Changing a minibinder against a MarR family regulator

An arginine just beyond a pair of leucines marks one helix of this target, placing a long, positively charged side chain beside a greasy patch. The protein is a MarR family winged helix-turn-helix transcriptional regulator from Sphingomonadaceae, and the binder is a helical miniprotein of 83 residues.

Target sequence: MTDIPTEHLVEELLRSIGTLRRRLRAETNPDELTLSQISALIRLHKQGLATTADLARLEGVKPQSMGSTLGSLEKLGLVIRSADPNDARQMLYELTAEGIAAREQQRLLKRAWLGQAVSRLTEEEKDALGIALDVFNRIAKS

Starting design: MSPEEEEEEREREELEEALRAYRAAVFEFRAAGIDARGSGRERRSARRLRRLLRRFYRVLKAELREFGQPPLLEEAEALYRLI

Predicted complex (target, then binder):
């Protein structure tokens, strides 16, 4: 076993994370939705019904950016807006059935690809991955 | 119940949820199809949604086949014939 310099580990960590993220996105995003669009679909699926301002707050983005994202999703038929019955000045958004299907397709593709990839690992590799995941979680919380 | 049985139950529940989402989307697509004759934008949206539903079916079919769930697979196939 050789000692690995810290700067090398940092470089390899960044490269590996980037490579894996790009590959996962390619396998789970056949409609080529932006990250903002995917995040909005996921959030709205959890909320059910929400205003632009609520979604912007929850996602940590400006309302203008969220409005643009929701508009693009509406043009794709994945969300629909309606007047807020309790405040006519606001619009409420929700997923269409097709938006829910897009979200579920993305989730199922992620599970299928990642599950197949992990299932091909040896038991030793799975053990090593478990250790690495503990390390990643500690770094992320530090 | 063993850890393996608990994991299989969760996987089945996820596949059942995916099938419910697919069913809802297929029925919505069918309901909108009468109105798709109305405008070019509506027709383009319908074509885009059909492609999504066909892709979703392929993934759903593969997963249901791997898990050995013939009744759910038959439902998915029947729904696919509606698009």
């Amino acid at each position: 076993m050789t000692d690995i310099p810290t700067e090398h580990l940092v470089e390899e960590l960044l490269r590996s994370i980037g490579t894996l993220r790009r590959r996962l996105r390619a396998e789970t995003n056949p409609d080529e939705l932006t990250l903002s669009q995917i995040s909005a679909l996921i959030r709205l699926h959890k909320q059910g019904l929400a205003t632009t301002a609520d979604l912007a707050r929850l996602e940590g983005v400006k309302p203008q950016s969220m409005g643009s994202t929701l508009g693009s999703l509406e043009k794709l038929g994945l969300v629909i807006r309606s007047a807020d019955p309790n405040d006519a000045r606001q619009m409420l958004y929700e997923l269409t059935a097709e938006g829910i299907a897009a979200r579920e397709q993305q989730r199922l593709l992620k599970r299928a690809w990642l599950g197949q990839a992990v299932s091909r690992l040896t038991e030793e590799e799975k053990d090593a991955l478990g250790i690495a995941l503990d390390v990643f979680n500690r770094i992320a919380k530090s | 119940m063993s850890p393996e049985e608990e994991e299989e139950e969760r996987e089945r529940e996820e596949l059942e949820e995916a099938l419910r989402a697919y069913r809802a989307a297929v029925f919505e697509f069918r309901a909108a199809g009468i109105d798709a004759r109305g405008s070019g934008r509506e027709r383009r949206s319908a074509r885009r949604l059909r492609r999504l539903l066909r892709r979703f079916y392929r993934v759903l079919k593969a997963e249901l086949r791997e898990f050995g769930q013939p009744p759910l697979l038959e439902e998915a196939e029947a729904l696919y014939r509606l698009i």

Every structure here is computed, and every verdict on binding comes from a prediction about the interface, with nothing measured. Each trial alters the working design, meaning the best binder so far, and is compared with it. The changed positions always belong to the binder.

Trial 1 changes E to L at position 28, in the binder's first helix. The starting design has no reliable placement on the target, so E28 has no partner we can name. The variant is predicted to bind worse and is dropped. Its placement is also uncertain, leaving no contacts to explain why exchanging a charge for a hydrophobic group costs anything.

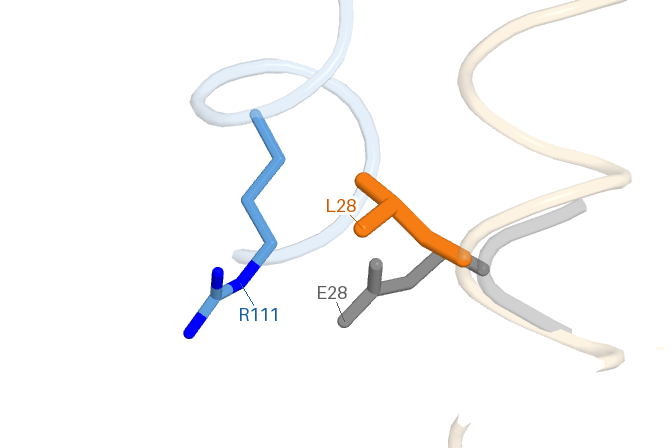
E to L at position 28 near target R111, with the old binder laid onto the new pose, the old side chain gray, the new one orange and the target's residues blue. These views use one predicted model apiece and draw its polar contacts as dashes; a bond that most other predictions lack is treated as absent in the text.

Trial 2 changes L to E at position 60, in the second helix, where the leucine likewise has no assignable contacts. Predicted binding is reduced, and we keep the starting design. The binder still finds no definite seat. Leucine may suit this spot better than a charge does, but the models cannot show why.

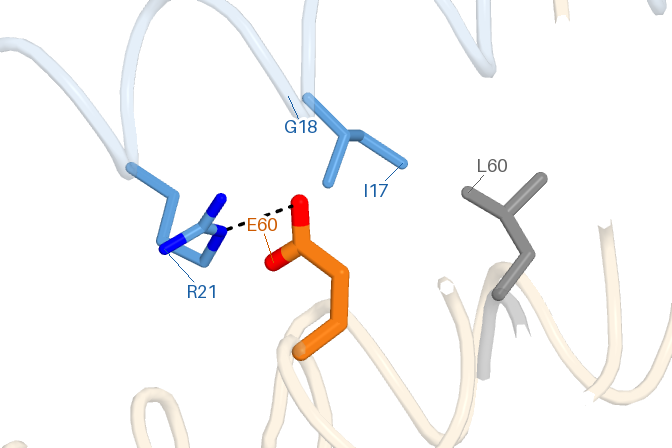
L to E at position 60, with the old binder laid onto the new pose and target I17, G18 and R21 drawn.

Trial 3 changes R to G at position 55, another second-helix residue with no known partner. This variant is predicted to bind better and becomes the working design. The binder now has a credible placement, with G55 just grazing target Q105. Glycine offers almost nothing to bind with, so I infer that removing the long, charged arginine lets the helices come together.

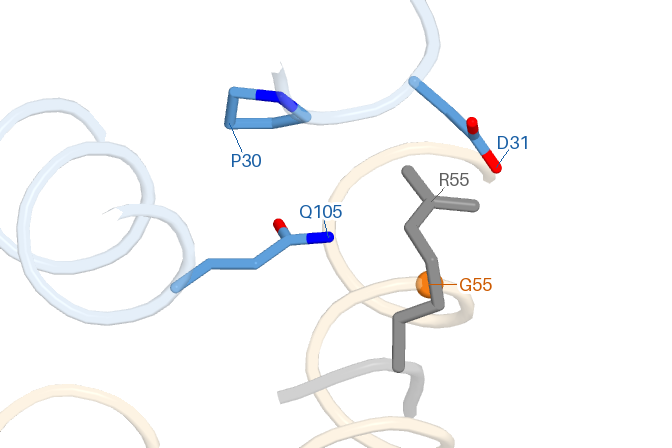
R to G at position 55, with target P30, D31 and Q105.

Trial 4 changes L to Y at position 49 and F to L at position 56. L49 rests against target E98, while F56 lies over target A101, E104 and Q105. Predicted binding is improved, and both changes are carried forward.

Y49 still leans on E98 and adds a hydrogen bond to its backbone, which a leucine side chain cannot do. The smaller L56 keeps A101 and Q105 but gives up E104. The binder seems to shift as well: its E14 now packs against target R107, with a salt bridge and a backbone hydrogen bond, while its A25 and F29 lose contacts with target E98 and its S45 loses a hydrogen bond to target K75. Either change could be responsible for the gain.

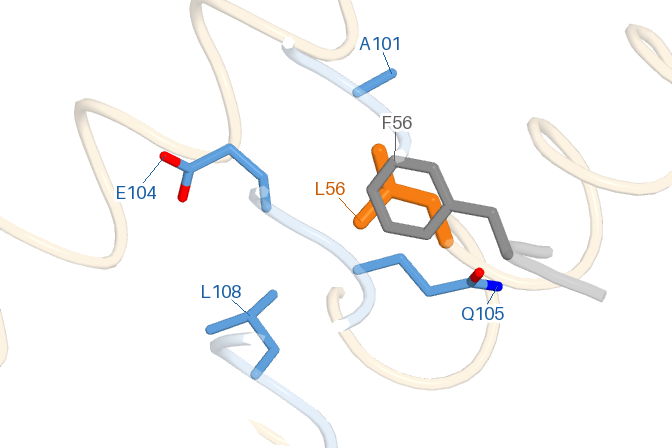
F to L at position 56, with target A101, E104, Q105 and L108.

Trial 5 changes E to Q at position 14, L to K at 15, A to P at 25 and E to D at 28. E14 forms salt bridges with target R107 and R111, L15 brushes target L108 and R111, A25 skims target A97 and A101, and E28 rests on A97. The set is expected to reduce affinity sharply and is discarded. The binder no longer docks convincingly. Neutralizing E14, putting lysine near an arginine and inserting proline into a helix are all plausible causes.

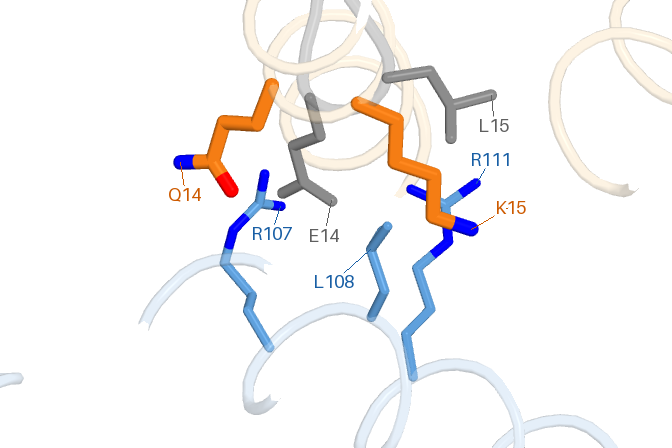
E to Q at position 14 and L to K at 15, with the variant laid onto the earlier design's pose beside target R107, L108 and R111.

Trial 6 changes E to Q at position 17, where the binder's glutamate sits close to the like charge of target E104. Predicted binding is essentially unchanged, so the working design stands. Q17 packs against E104 and hydrogen bonds to it. That looks like tidier chemistry, but the repulsion it removes may have cost little to begin with.

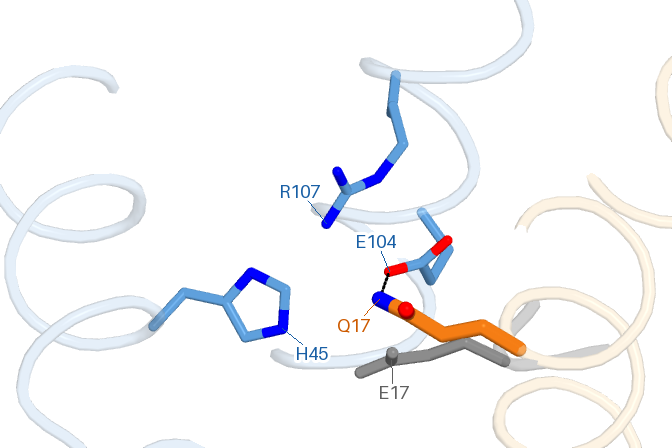
E to Q at position 17, with target H45, E104 and R107.

Trial 7 changes A to D at position 18, Y to L at 49, L to I at 52 and L to F at 56. A18 lies against target L108, and Y49 bonds to the backbone of target E98. L52 nestles among target E98, A101, A102 and Q105, with L56 alongside on A101 and Q105. The variant is predicted to bind far worse and is set aside. No dependable pose survives. It undoes trial 4, brings a charge up to a leucine and reshapes a central packing residue, so the blame cannot be apportioned.

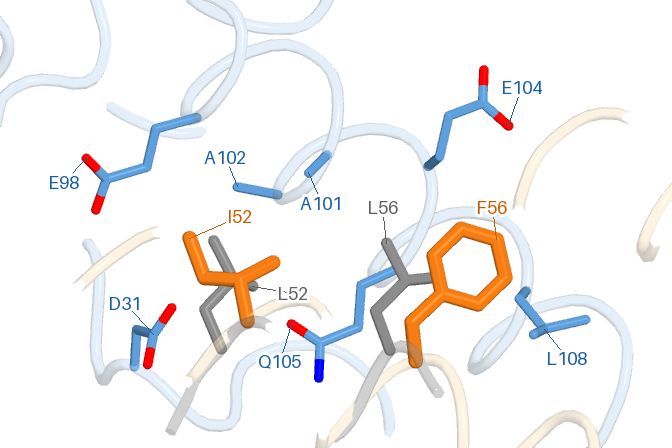
L to I at position 52 and L to F at 56, with target D31, E98, A101, A102, E104, Q105 and L108.

Trial 8 changes E to K at position 66, a second-helix residue with no lasting contact on the target. The change is expected to enhance affinity and joins the working design. K66 finds no steady partner either, and the binder's E14 loses its backbone hydrogen bond to target R107. The contacts do not explain this gain.

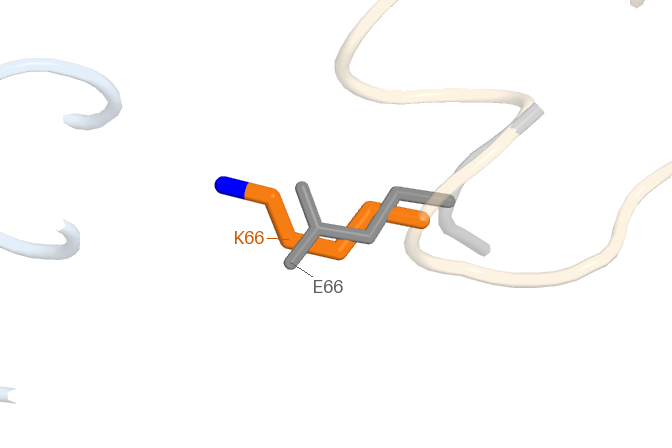
E to K at position 66, with no target residue close enough to be drawn.

Trial 9 changes E to T at position 11 and A to Y at 18. E11 lies along target R111, and A18 against target L108. Predicted binding is greatly reduced, and neither change is kept. The placement becomes uncertain. A tyrosine ring may not fit where alanine met the target, although losing an acidic neighbor of R111 could also matter.

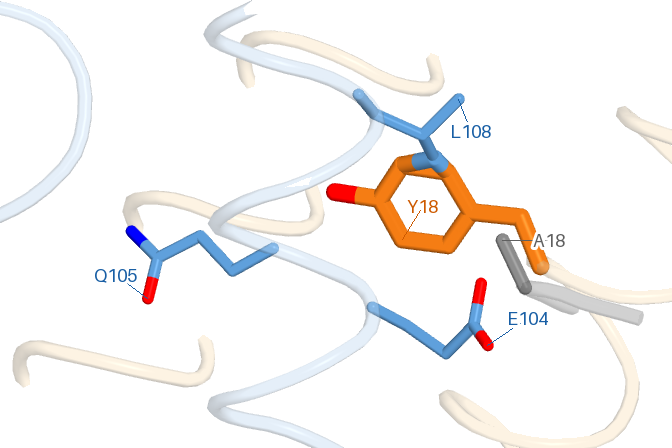
A to Y at position 18, with target E104, Q105 and L108.

Trial 10 changes L to I at position 15, R to Y at 48, L to F at 52 and L to F at 60. On the target, L15 touches R111, R48 touches L76, L52 covers E98, A101, A102 and Q105, and L60 meets L108. This combination is predicted to bind much worse and is rejected. The model cannot settle on a complex. I suspect the new aromatic rings crowd a close-fitting surface, but no single change is isolated.

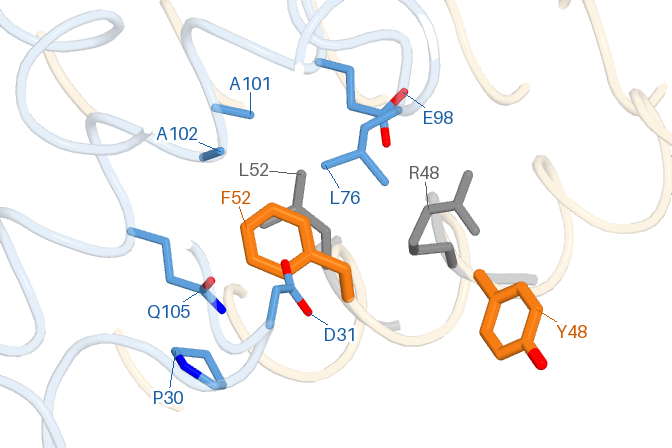
L to F at position 52 and R to Y at 48, with the variant laid onto the earlier design's pose beside target P30, D31, L76, E98, A101, A102 and Q105.

Trial 11 changes E to A at position 4, near the binder's amino terminus, where the glutamate has no persistent target contact. Predicted binding stays about level, and E4 is retained. The alanine makes no steady contact either, consistent with a position outside the interface.

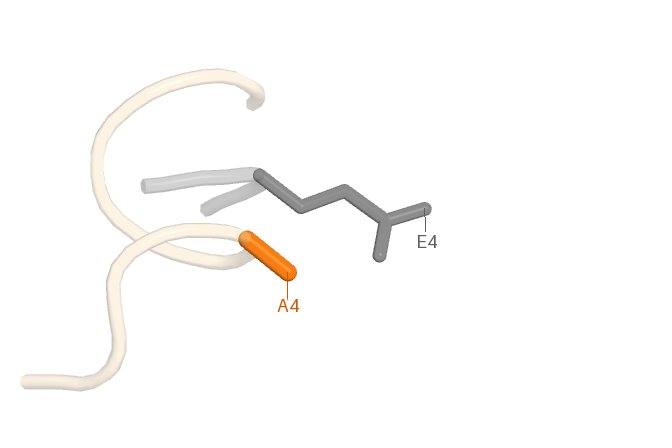
E to A at position 4, with no target residue near enough to be drawn.

Trial 12 changes E to Q at position 17, this time with K66 present. E17 remains close to target E104 but now also forms a salt bridge with target R107. Predicted affinity hardly moves, and the change is not adopted. Q17 packs and hydrogen bonds against E104, and the binder's E14 regains its backbone hydrogen bond to R107. Those gains may offset the lost salt bridge.

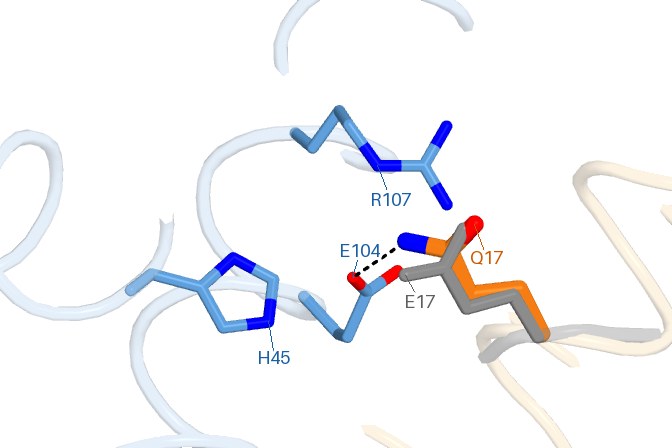
E to Q at position 17 in the design carrying K66, with target H45, E104 and R107.

Trial 13 changes E to D at position 63, in the second helix. E63 forms a salt bridge with target R111 and rests on target A112. This one change is expected to reduce affinity severely, so E63 stays. With aspartate, the binder has no trustworthy pose. The charge is the same and the side chain is only one methylene shorter, which suggests that reaching R111 and covering A112 take glutamate's full length. Aspartate's weaker liking for helices may contribute too.

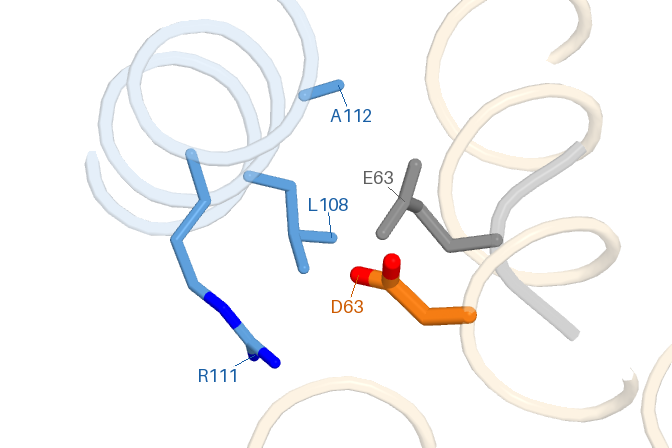
E to D at position 63, with target L108, R111 and A112.

Trial 14 changes E to Q at position 17 and P to A at 71. E17 sits between the like charge of target E104 and its salt-bridge partner, target R107; P71, in the third helix, has no regular contact. Predicted binding is again about the same, and the working design is left alone. Q17 packs and bonds against E104 as before, while A71 engages nothing steadily. Both positions appear to tolerate these substitutions.

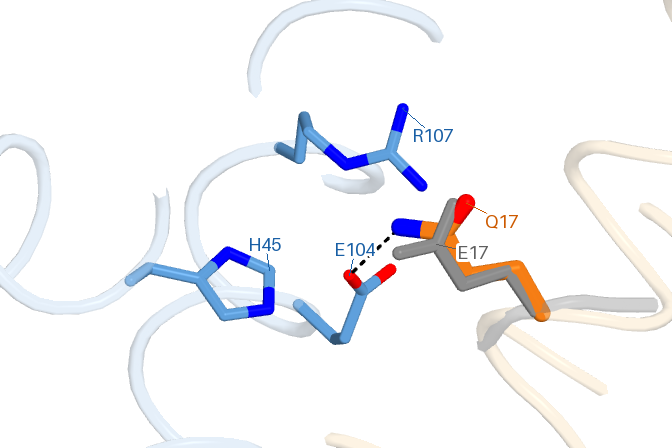
E to Q at position 17 in the variant that also carries A71, with target H45, E104 and R107.

Trial 15 changes E to P at positions 11 and 14, E to R at 28 and L to S at 56. E11 packs against target R111, and E14 pairs with its charge. E28 touches target A97 and bonds to the backbone of target E98, while L56 covers target A101 and Q105. Predicted binding falls steeply, and the set is abandoned. The binder loses any definite placement. Prolines probably distort the first helix as well as removing its acids, and serine offers little of leucine's packing surface.

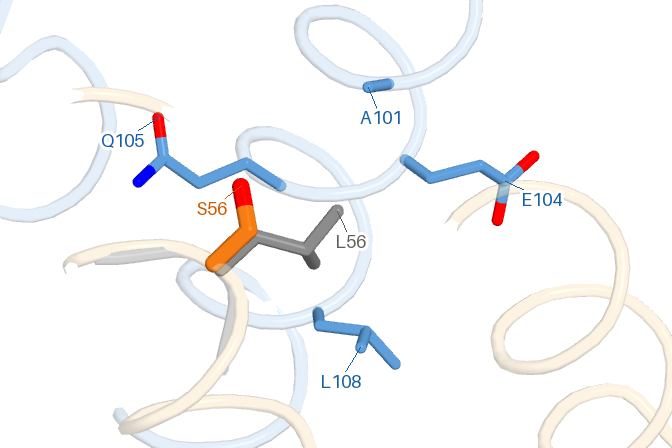
L to S at position 56, with the variant laid onto the earlier design's pose beside target A101, E104, Q105 and L108.

Trial 16 changes E to R at position 8, A to G at 18, E to D at 28 and D to R at 35. E8 and D35 have no stable target contacts. A18 rests on target L108, and E28 touches target A97 and bonds to the backbone of target E98. The variant is predicted to bind better, and all four changes enter the working design.

Neither new arginine finds a steady partner. G18 lightly brushes target E104, R107 and L108, and D28 keeps A97 but not the hydrogen bond. The binder's E14 recovers its backbone hydrogen bond to R107, while its R48 and L60 leave target L76 and L108, respectively. Glycine may let the first helix settle differently, but the credit belongs to the group. D28 also appeared in trial 5, so it is evidently not harmful in every setting.

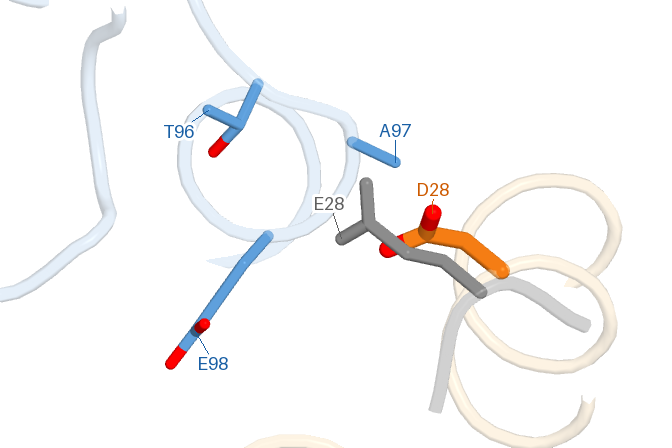
E to D at position 28, with target T96, A97 and E98.

Trial 17 changes E to P at position 11, E to W at 14, E to K at 17 and A to L at 25. E11 grazes target R111, E14 forms salt bridges with target R107 and R111, E17 lies against target E104, and A25 just reaches target A97 and A101. The result is predicted to bind far worse and is not kept. No reliable complex emerges. Lysine might complement E104, but any benefit could be swamped by the proline, the lost salt bridges or the added bulk.

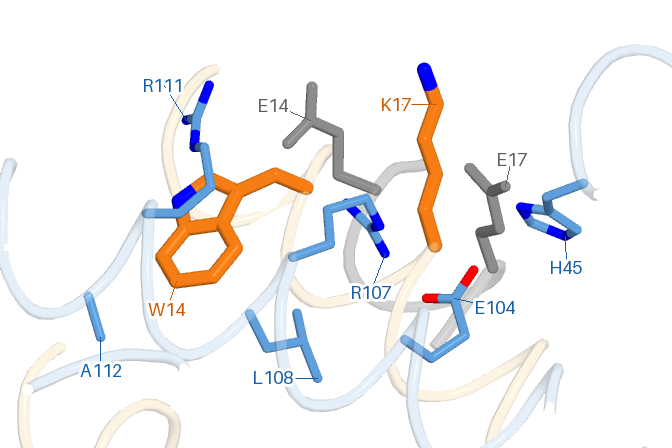
E to W at position 14 and E to K at 17, with target H45, E104, R107, L108, R111 and A112.

The best design overall comes from trial 16 and carries R8, G18, D28, R35, Y49, G55, L56 and K66. It is predicted to bind far better than the start, and its interface is modelled with confidence.

Final design: MSPEEEEREREREELEEGLRAYRAAVFDFRAAGIRARGSGRERRSARRYRRLLRGLYRVLKAELRKFGQPPLLEEAEALYRLI

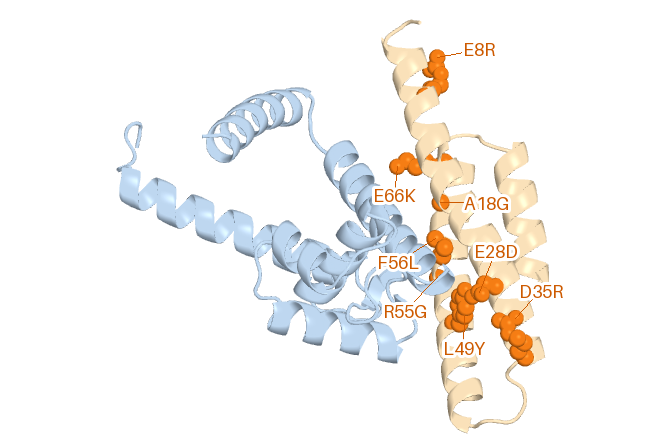
The whole final complex, with the target pale blue, the binder pale orange and the side chains that differ from the start as orange spheres.

The predictions favor a binder that lays two helices along the target's stretch from A97 to A112. At the basic end, they favor glutamates: binder E14 pairs with target R107 and R111, and binder E63 pairs with R111 while covering A112. Position 63 has the clearer evidence, since even aspartate is predicted to be much poorer there.

Along the middle, the favored side chains are modest and nonpolar. Binder L52 and L56 cover the patch around target A101 and Q105, binder V59 meets target L108 and L109, and binder A21 lies against target E104, although V59 and A21 were never varied. At the other end, binder Y49 supplies packing and a hydrogen bond at target E98, and binder D28 rests on target A97. Glycine is favored over arginine at position 55 and, less certainly, suits position 18, while position 17 accepts glutamate or glutamine.

The predictions argue against shortening E63. On the weaker evidence of combined changes, they also argue against removing the charge at 14, putting bulk or charge at 18, replacing L52 with a beta-branched or aromatic residue, and placing proline in the first helix where it faces the target.